A tyrosine sits in a loop of our target, with a proline right beside it. The site runs from that ring, past a second loop tyrosine, to a largely hydrophobic face formed by helices, with charged residues around the rim. The protein is the bacterial erythromycin biosynthesis sensory transduction protein eryC1, and against it we have a minibinder of 70 residues. Nothing here rests on a binding measurement, as every structure and every effect is a prediction.

Here is the target: MVVKFLDLHKQYLGIKEEVDKAIFEVIEKSAFIGGDAVESFEEEFSEFIGGGVKTLGVGNGSDALEIAIEALNLPKDSEVLVPANTFAASAEAVVRNGLKIVFVDCGADYTLDIEDLESKITPKTSAIMAVHLYGQSARMKEILELAKKHSLRVIEDCAQAHGARYNGQCVGSLGDIAAFSFYPGKNLGAYGDGGAIVSRDEALIKKCKCIARHGGLRKYEHEIVGRNSRLDGIQAAILRVKLKHLDSWNGRRREIAKLYMDGLSGIVGLPEVKKECECVWHLFVIRTQKRNELSQKLNQMGIETGLHYPICLPNTQAFSNKPYVVESKTPKAKAWESEILSLPMGEHLSDVEVGSVIKAINEAIG

And here is the starting binder: SAAAYRQLASNIRILLGMLDRAYKRVDASDESPHEKREFKEFHEAFSKNLEEKLAEVLVDVKEAELSEGS

A model of the two together, with the target as the first chain:
Amino acid sequence: MVVKFLDLHKQYLGIKEEVDKAIFEVIEKSAFIGGDAVESFEEEFSEFIGGGVKTLGVGNGSDALEIAIEALNLPKDSEVLVPANTFAASAEAVVRNGLKIVFVDCGADYTLDIEDLESKITPKTSAIMAVHLYGQSARMKEILELAKKHSLRVIEDCAQAHGARYNGQCVGSLGDIAAFSFYPGKNLGAYGDGGAIVSRDEALIKKCKCIARHGGLRKYEHEIVGRNSRLDGIQAAILRVKLKHLDSWNGRRREIAKLYMDGLSGIVGLPEVKKECECVWHLFVIRTQKRNELSQKLNQMGIETGLHYPICLPNTQAFSNKPYVVESKTPKAKAWESEILSLPMGEHLSDVEVGSVIKAINEAIG
Amino acid sequence: SAAAYRQLASNIRILLGMLDRAYKRVDASDESPHEKREFKEFHEAFSKNLEEKLAEVLVDVKEAELSEGS
Repeated sequence: MVVKFLDLHKQYLGIKEEVDKAIFEVIEKSAFIGGDAVESFEEEFSEFIGGGVKTLGVGNGSDALEIAIEALNLPKDSEVLVPANTFAASAEAVVRNGLKIVFVDCGADYTLDIEDLESKITPKTSAIMAVHLYGQSARMKEILELAKKHSLRVIEDCAQAHGARYNGQCVGSLGDIAAFSFYPGKNLGAYGDGGAIVSRDEALIKKCKCIARHGGLRKYEHEIVGRNSRLDGIQAAILRVKLKHLDSWNGRRREIAKLYMDGLSGIVGLPEVKKECECVWHLFVIRTQKRNELSQKLNQMGIETGLHYPICLPNTQAFSNKPYVVESKTPKAKAWESEILSLPMGEHLSDVEVGSVIKAINEAIG
Repeated sequence: SAAAYRQLASNIRILLGMLDRAYKRVDASDESPHEKREFKEFHEAFSKNLEEKLAEVLVDVKEAELSEGS
């Protein structure tokens, strides 16, 4: 039996008629750039997130982060607090905006450690990058309280957390501005690149749109220096279909997560689940001192696994001993890079497949 | 009309090109071998579906051209 980490084809087959119909409507109208599908998706995604937000579709998640930070107009050379345990794009977007990184350690929920975060705020700090990692919201109450106390902006990186909630509010509606990725394999993924910027602040969204459209809102009228970043009409059409299924797919992921939590209790380090959070389980990441041995054994049994991430950002070549990185200590993120292992997690999995993963881990470690 | 079907065929070819470029970007990325394999398998299946549709549309073009030419 092969237990797949990801199964895009199976997902597509389950919604094929809806997807094909949506795509051919765009094709029949020749609406590949901008157009009705993108505007409809932006409106529907805003309604899905709630909280009075507006949405701007862009070319990918990295563009979304970079443009969102640029729109905040943070002081030059100011410091942004960034989780040490996250995907590189979170940190890259900060550096590309001419800002400095202070890496912050994580807790057992894999999100920002609030005590470490508070200890690293200085007069140079201008923003906090709140990453909702692996599908669970960061501790947004505490983050927003610190941001208010110190006059900081809060960026939500929602690339792994489509439909996650914190105290009943959807992620993307909590901070000053949020970035989403629709890369294939995300909980809400297109069939190619896609991203979005979300904010309750319409002026910020308008500024993001200006940046994303060559620095102007009219073709060839450049008000500032910008870039070309657009969500394709085809991808928007696909995303509109998938958005209707997202809560159901996230519900199945929570069922799978419960099976793992129950079956692996006391065997491996498990993610802490906060009572305030409704997690969408983009990834299910365990910890074990036998990580390499376990991974090899699972692969020999046909069980696919992943590493998210094999090197924490402060230990990467791009962010080690660099002038744009302020020296800081992140001992948990560093220690866990040799311990973390991503198990198969997605709506494609049967209870039998999940049970076989649990059995294999118990036999290998227990 | 024949013109409408020709435009539809052209649009399907554009979509196939977009998918090919998306696949090549994923294949060249830092994604794991099994994620790359999964996207390749999806890309092949989805592209085949579109190629079959293109073939159908090209028949419609030919039939419409004959009807409009007679």

Those target tyrosines are Y183 and Y191. The binder meets the site with two helices joined by a loop. Its first helix runs from the target's I27 and F32 toward Y183, and its second returns past the target's K4, Y191 and Y12 to F24. Each candidate is made from the best design so far, which we call the template, and is compared with it.

We begin with F46V, in the second helix, and it ranks about level with the template. The phenylalanine lies against the target's Y12, I23 and Y191, whereas valine reaches only Y12. Elsewhere, the binder's L15 picks up the target's I27, which may offset the loss. We keep the phenylalanine.

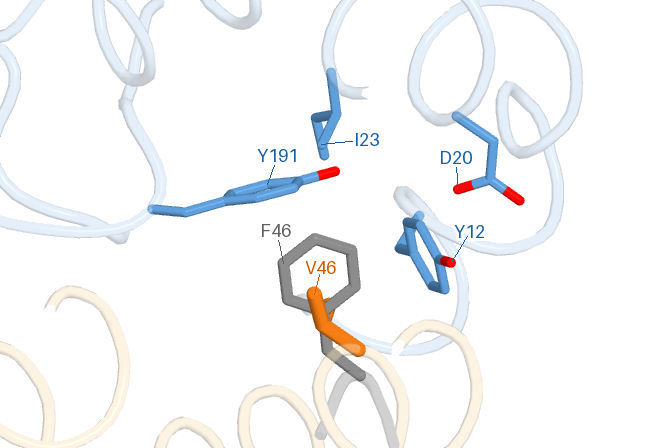
Here is F46V, with the old side chain in gray, the new one in orange and the target's Y12, D20, I23 and Y191 in blue. Dashes in these pictures mark polar contacts in a single prediction; some don't hold up in repeat predictions, and the text doesn't count them.

R37M, on the same helix, is a poorer predicted binder. Arginine forms a salt bridge with the target's E304, while neutral methionine finds no steady partner. Contacts also come and go elsewhere, and the hydrogen bond from binder E31 to target Y183 is among those lost. Removing a positive charge beside an acidic residue is a plausible cause, and arginine stays.

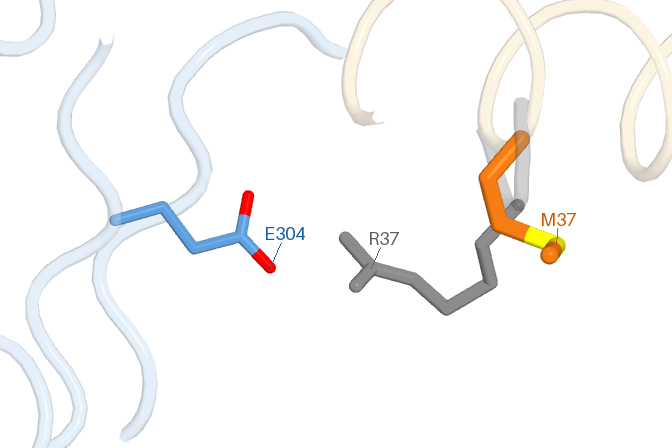
R37M is shown with the target's E304.

Over in the first helix, V26L is predicted to be harmless. Valine rests on the target's Y183, and the longer leucine extends to P184 as well. There seems to be room for an extra carbon, but it brings no clear advantage, so the template is unchanged.

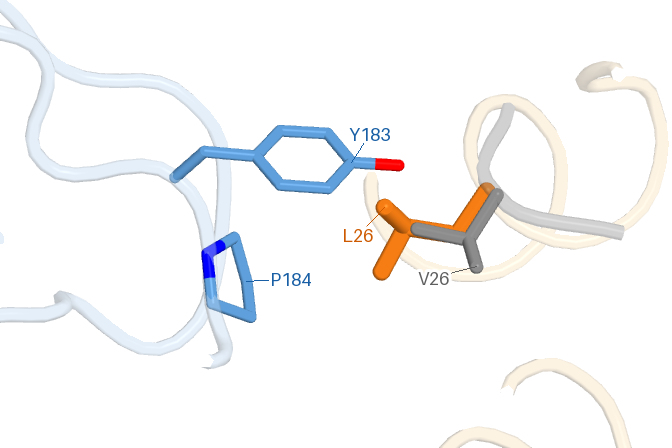
V26L appears beside target residues Y183 and P184.

K53A, far along the second helix, is predicted to diminish binding sharply. The lysine lies against the target's F24, a reminder that its long hydrocarbon stem can cover an aromatic ring. With alanine, the binder cannot be placed on the target with confidence, so we have no new contacts to read. We can only infer that lysine helps seat this end of the helix, and we retain it.

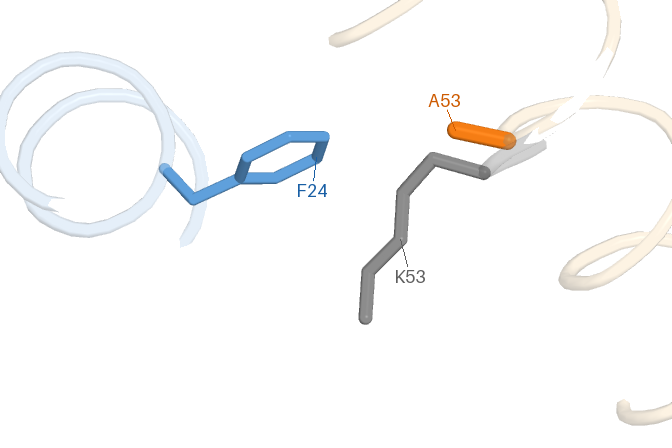
K53A is drawn with the target's F24.

Now to the binder's loop, where D30M ranks far better. Aspartate has no lasting contact with the target, but methionine settles against Y183. Nearby, binder V26 gains the target's P184, while binder E31 gives up its hydrogen bond to Y183 and binder E41 its salt bridge to target K4. A flexible, nonpolar side chain probably suits the tyrosine ring better than a carboxylate that prefers water. This candidate becomes the template.

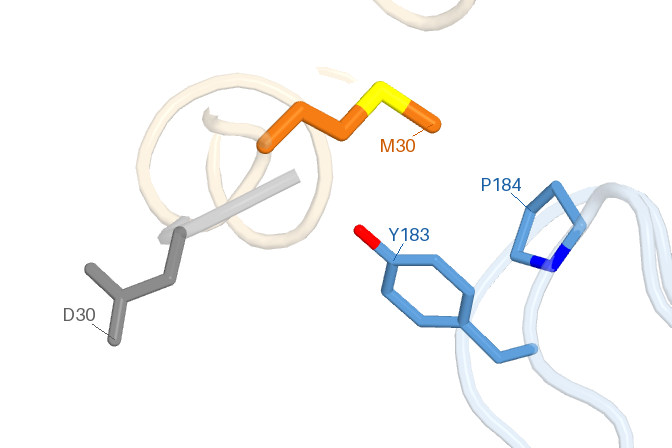
D30M is shown with the target's Y183 and P184, with the old binder laid onto the new pose.

F39Y, in the second helix, leaves the ranking much where it is. Phenylalanine sits among the target's L8, P184 and Y191. Tyrosine keeps L8 and P184 and makes a hydrogen bond to the backbone of Y191. That bond may only repay the cost of taking a hydroxyl out of water, and the mutation is not carried forward.

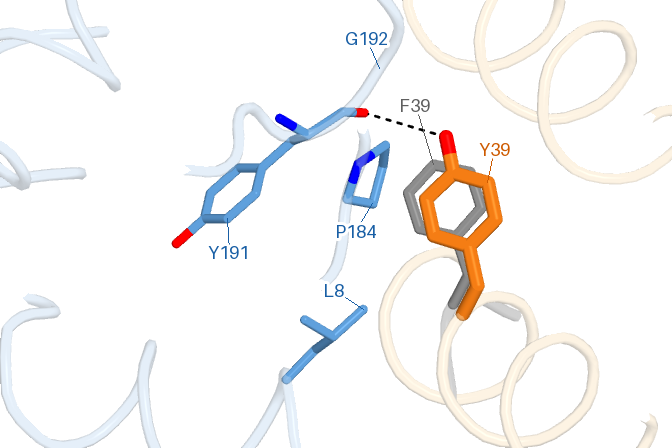
F39Y appears among target residues L8, P184, Y191 and G192.

We return to F46V, now with M30 in place, and it is predicted to be harmful. In this template the ring touches the target's Y12, V19, I23 and Y191, and valine again holds only Y12. The L15 contact with target I27 is already present, so it may no longer be available as compensation. The same mutation can fare differently in different backgrounds. F46 stays.

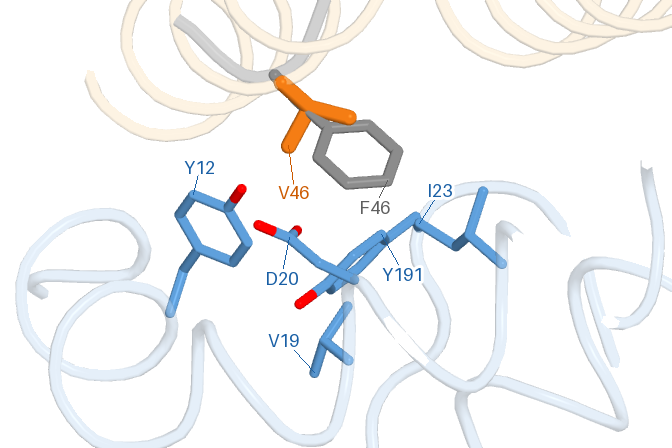
F46V is drawn with the target's Y12, V19, D20, I23 and Y191.

One helical turn away, F42N is neither a better nor a poorer predicted binder. The ring contacts the target's L8, H9, Y12 and Y191, and the small, polar asparagine retains L8 and Y191. Meanwhile binder M30 reaches target P184, and binder E35 gains a hydrogen bond to target Y183. Those gains may balance the lost packing, and the template stands.

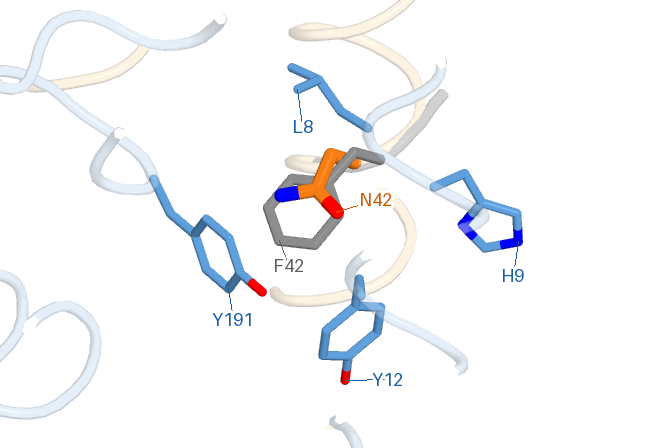
F42N is shown with target residues L8, H9, Y12 and Y191.

The mutation R37K is predicted to be harmless. The salt bridge to the target's E304 goes, and lysine makes no stable contact of its own, although binder E38 gains hydrogen bonds to the target backbone at L8 and H9. Set beside the methionine result on the earlier template, this suggests that positive charge matters more here than the particular bridge. We continue with arginine.

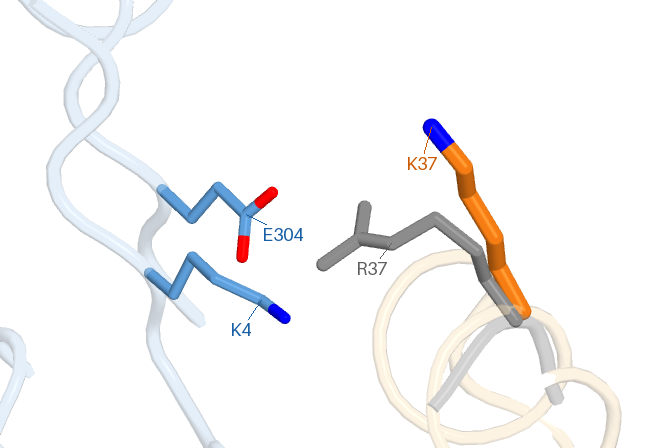
R37K appears with the target's K4 and E304.

With F39Q we get a far poorer predicted binder. Where the ring lies against the target's L8, P184 and Y191, glutamine only grazes L8 and P184. Binder V26 also loses touch with the target's G192 and D193. Since tyrosine is tolerated here, the likely need is a broad aromatic surface, which a flexible amide cannot supply. F39 remains.

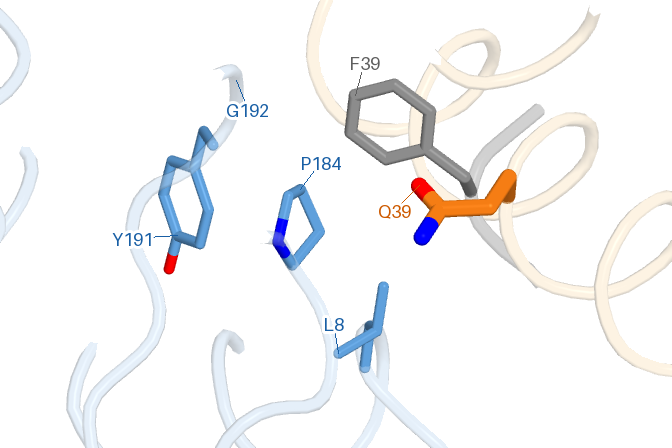
F39Q is drawn among the target's L8, P184, Y191 and G192.

Near the beginning of the second helix, H34K ranks about the same as the template. Lysine does what histidine does, leaning on the target's F5 and E304 and forming a hydrogen bond to the backbone of T305. Either hydrogen bond donor apparently serves, and we leave histidine in place.

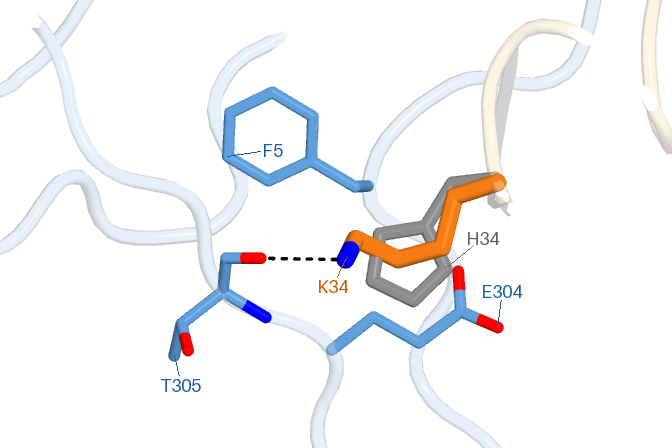
H34K is shown beside target residues F5, E304 and T305.

V26W is predicted to diminish binding. In this template valine touches the target's Y183, P184, G192 and D193. Tryptophan adds Y191 and makes a hydrogen bond to D193, but binder M30 loses Y183 and binder F39 loses Y191. The bulky indole seems to gain its contacts at its neighbours' expense, something leucine does not do on the earlier template. We keep valine.

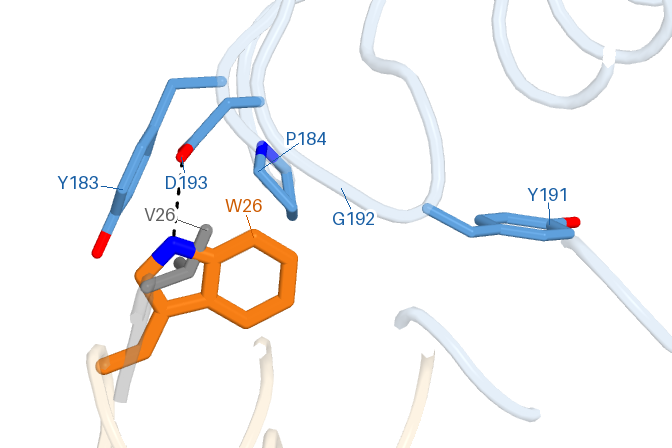
V26W appears with the target's Y183, P184, Y191, G192 and D193.

Back at position 42, F42L is predicted to boost binding. Leucine gives up the target's H9 but keeps L8, Y12 and Y191. As with asparagine, binder M30 gains target P184 and binder E35 bonds to target Y183. Leucine may therefore allow the same adjustment while preserving the nonpolar contact with Y12 that asparagine loses. This is our new template, carrying D30M and F42L.

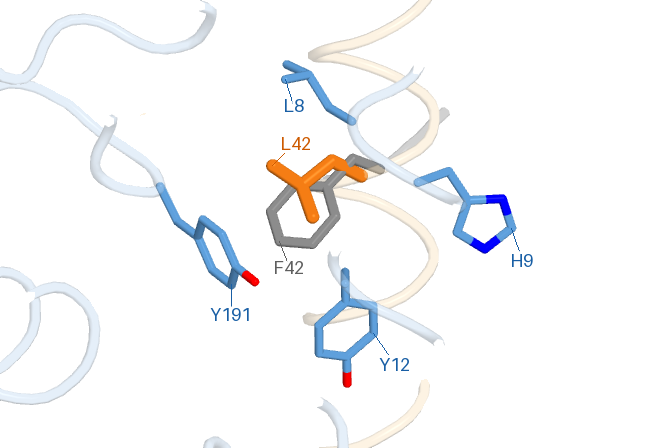
F42L is drawn with target residues L8, H9, Y12 and Y191.

L15A, in the first helix, makes little difference to the ranking. Leucine contacts the target's I27 and I234, and alanine contacts I27 and F32. The binder's own L8 and I12 come away from I27, and its H34 loses the bond to target T305. The contacts do not explain why these losses cost so little. Leucine is retained.

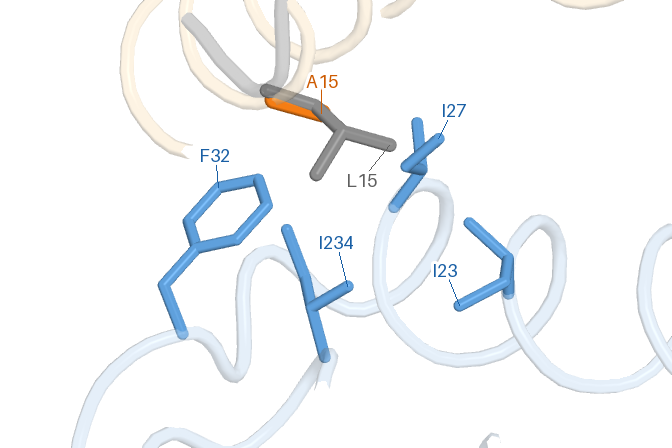
L15A is shown among the target's I23, I27, F32 and I234.

E38T, in the second helix, gives a comparable predicted binder. Glutamate forms a salt bridge with the target's K4 but also sits near the negative D7. Threonine drops both, while keeping contact with the target's L6 and L8 and the hydrogen bond to the L8 backbone. Losing an attraction and a repulsion together may roughly cancel out, and we stay with glutamate.

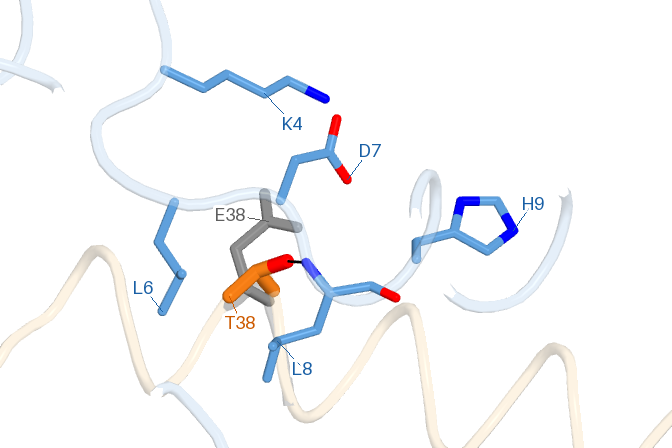
E38T appears alongside target residues K4, L6, D7, L8 and H9.

In the first helix, M18Q is predicted to be harmless. Methionine rests against the target's F32, which glutamine hardly reaches, and binder F39 gains a contact with target G192. This bit of packing on F32 appears dispensable, but the mutation offers no clear gain and is not adopted.

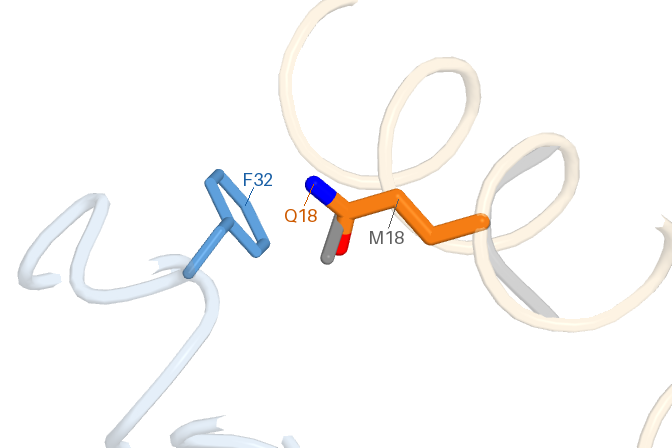
M18Q is drawn next to the target's F32.

So the best design overall carries D30M and F42L. It ranks far better than the start, and its interface is predicted with confidence.

Here is its sequence: SAAAYRQLASNIRILLGMLDRAYKRVDASMESPHEKREFKELHEAFSKNLEEKLAEVLVDVKEAELSEGS

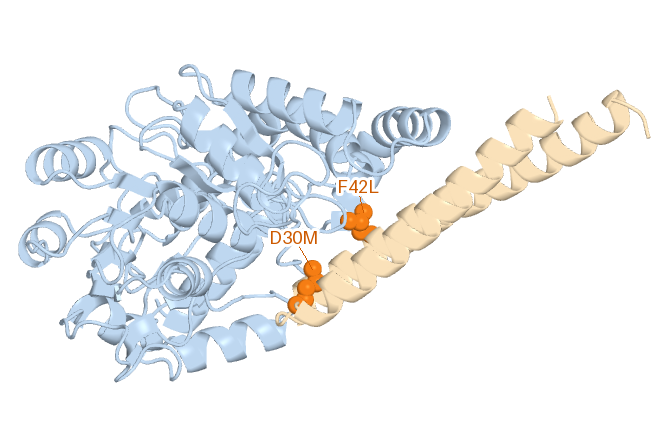
The whole final complex shows the target in pale blue and the binder in pale orange, with the side chains that differ from the start as orange spheres.

What, then, does this target want from a binder? Around the target's Y183, P184 and Y191, the predictions favor nonpolar side chains that fit together: methionine at binder position 30, a modest aliphatic residue at 26 and an aromatic ring at 39. Toward the target's Y12 and I23, they favor leucine at 42 and, once M30 is present, phenylalanine over valine at 46. They also favor keeping lysine at 53 against the target's F24, and a positive side chain at 37 near its E304.

Binder positions 15, 18, 34 and 38 each accept the one alternative tried. What the predictions advise against is aspartate at 30, glutamine in place of the ring at 39, alanine at 53, neutral methionine at 37, and a side chain at 26 so large that it takes the target's tyrosines away from its neighbours.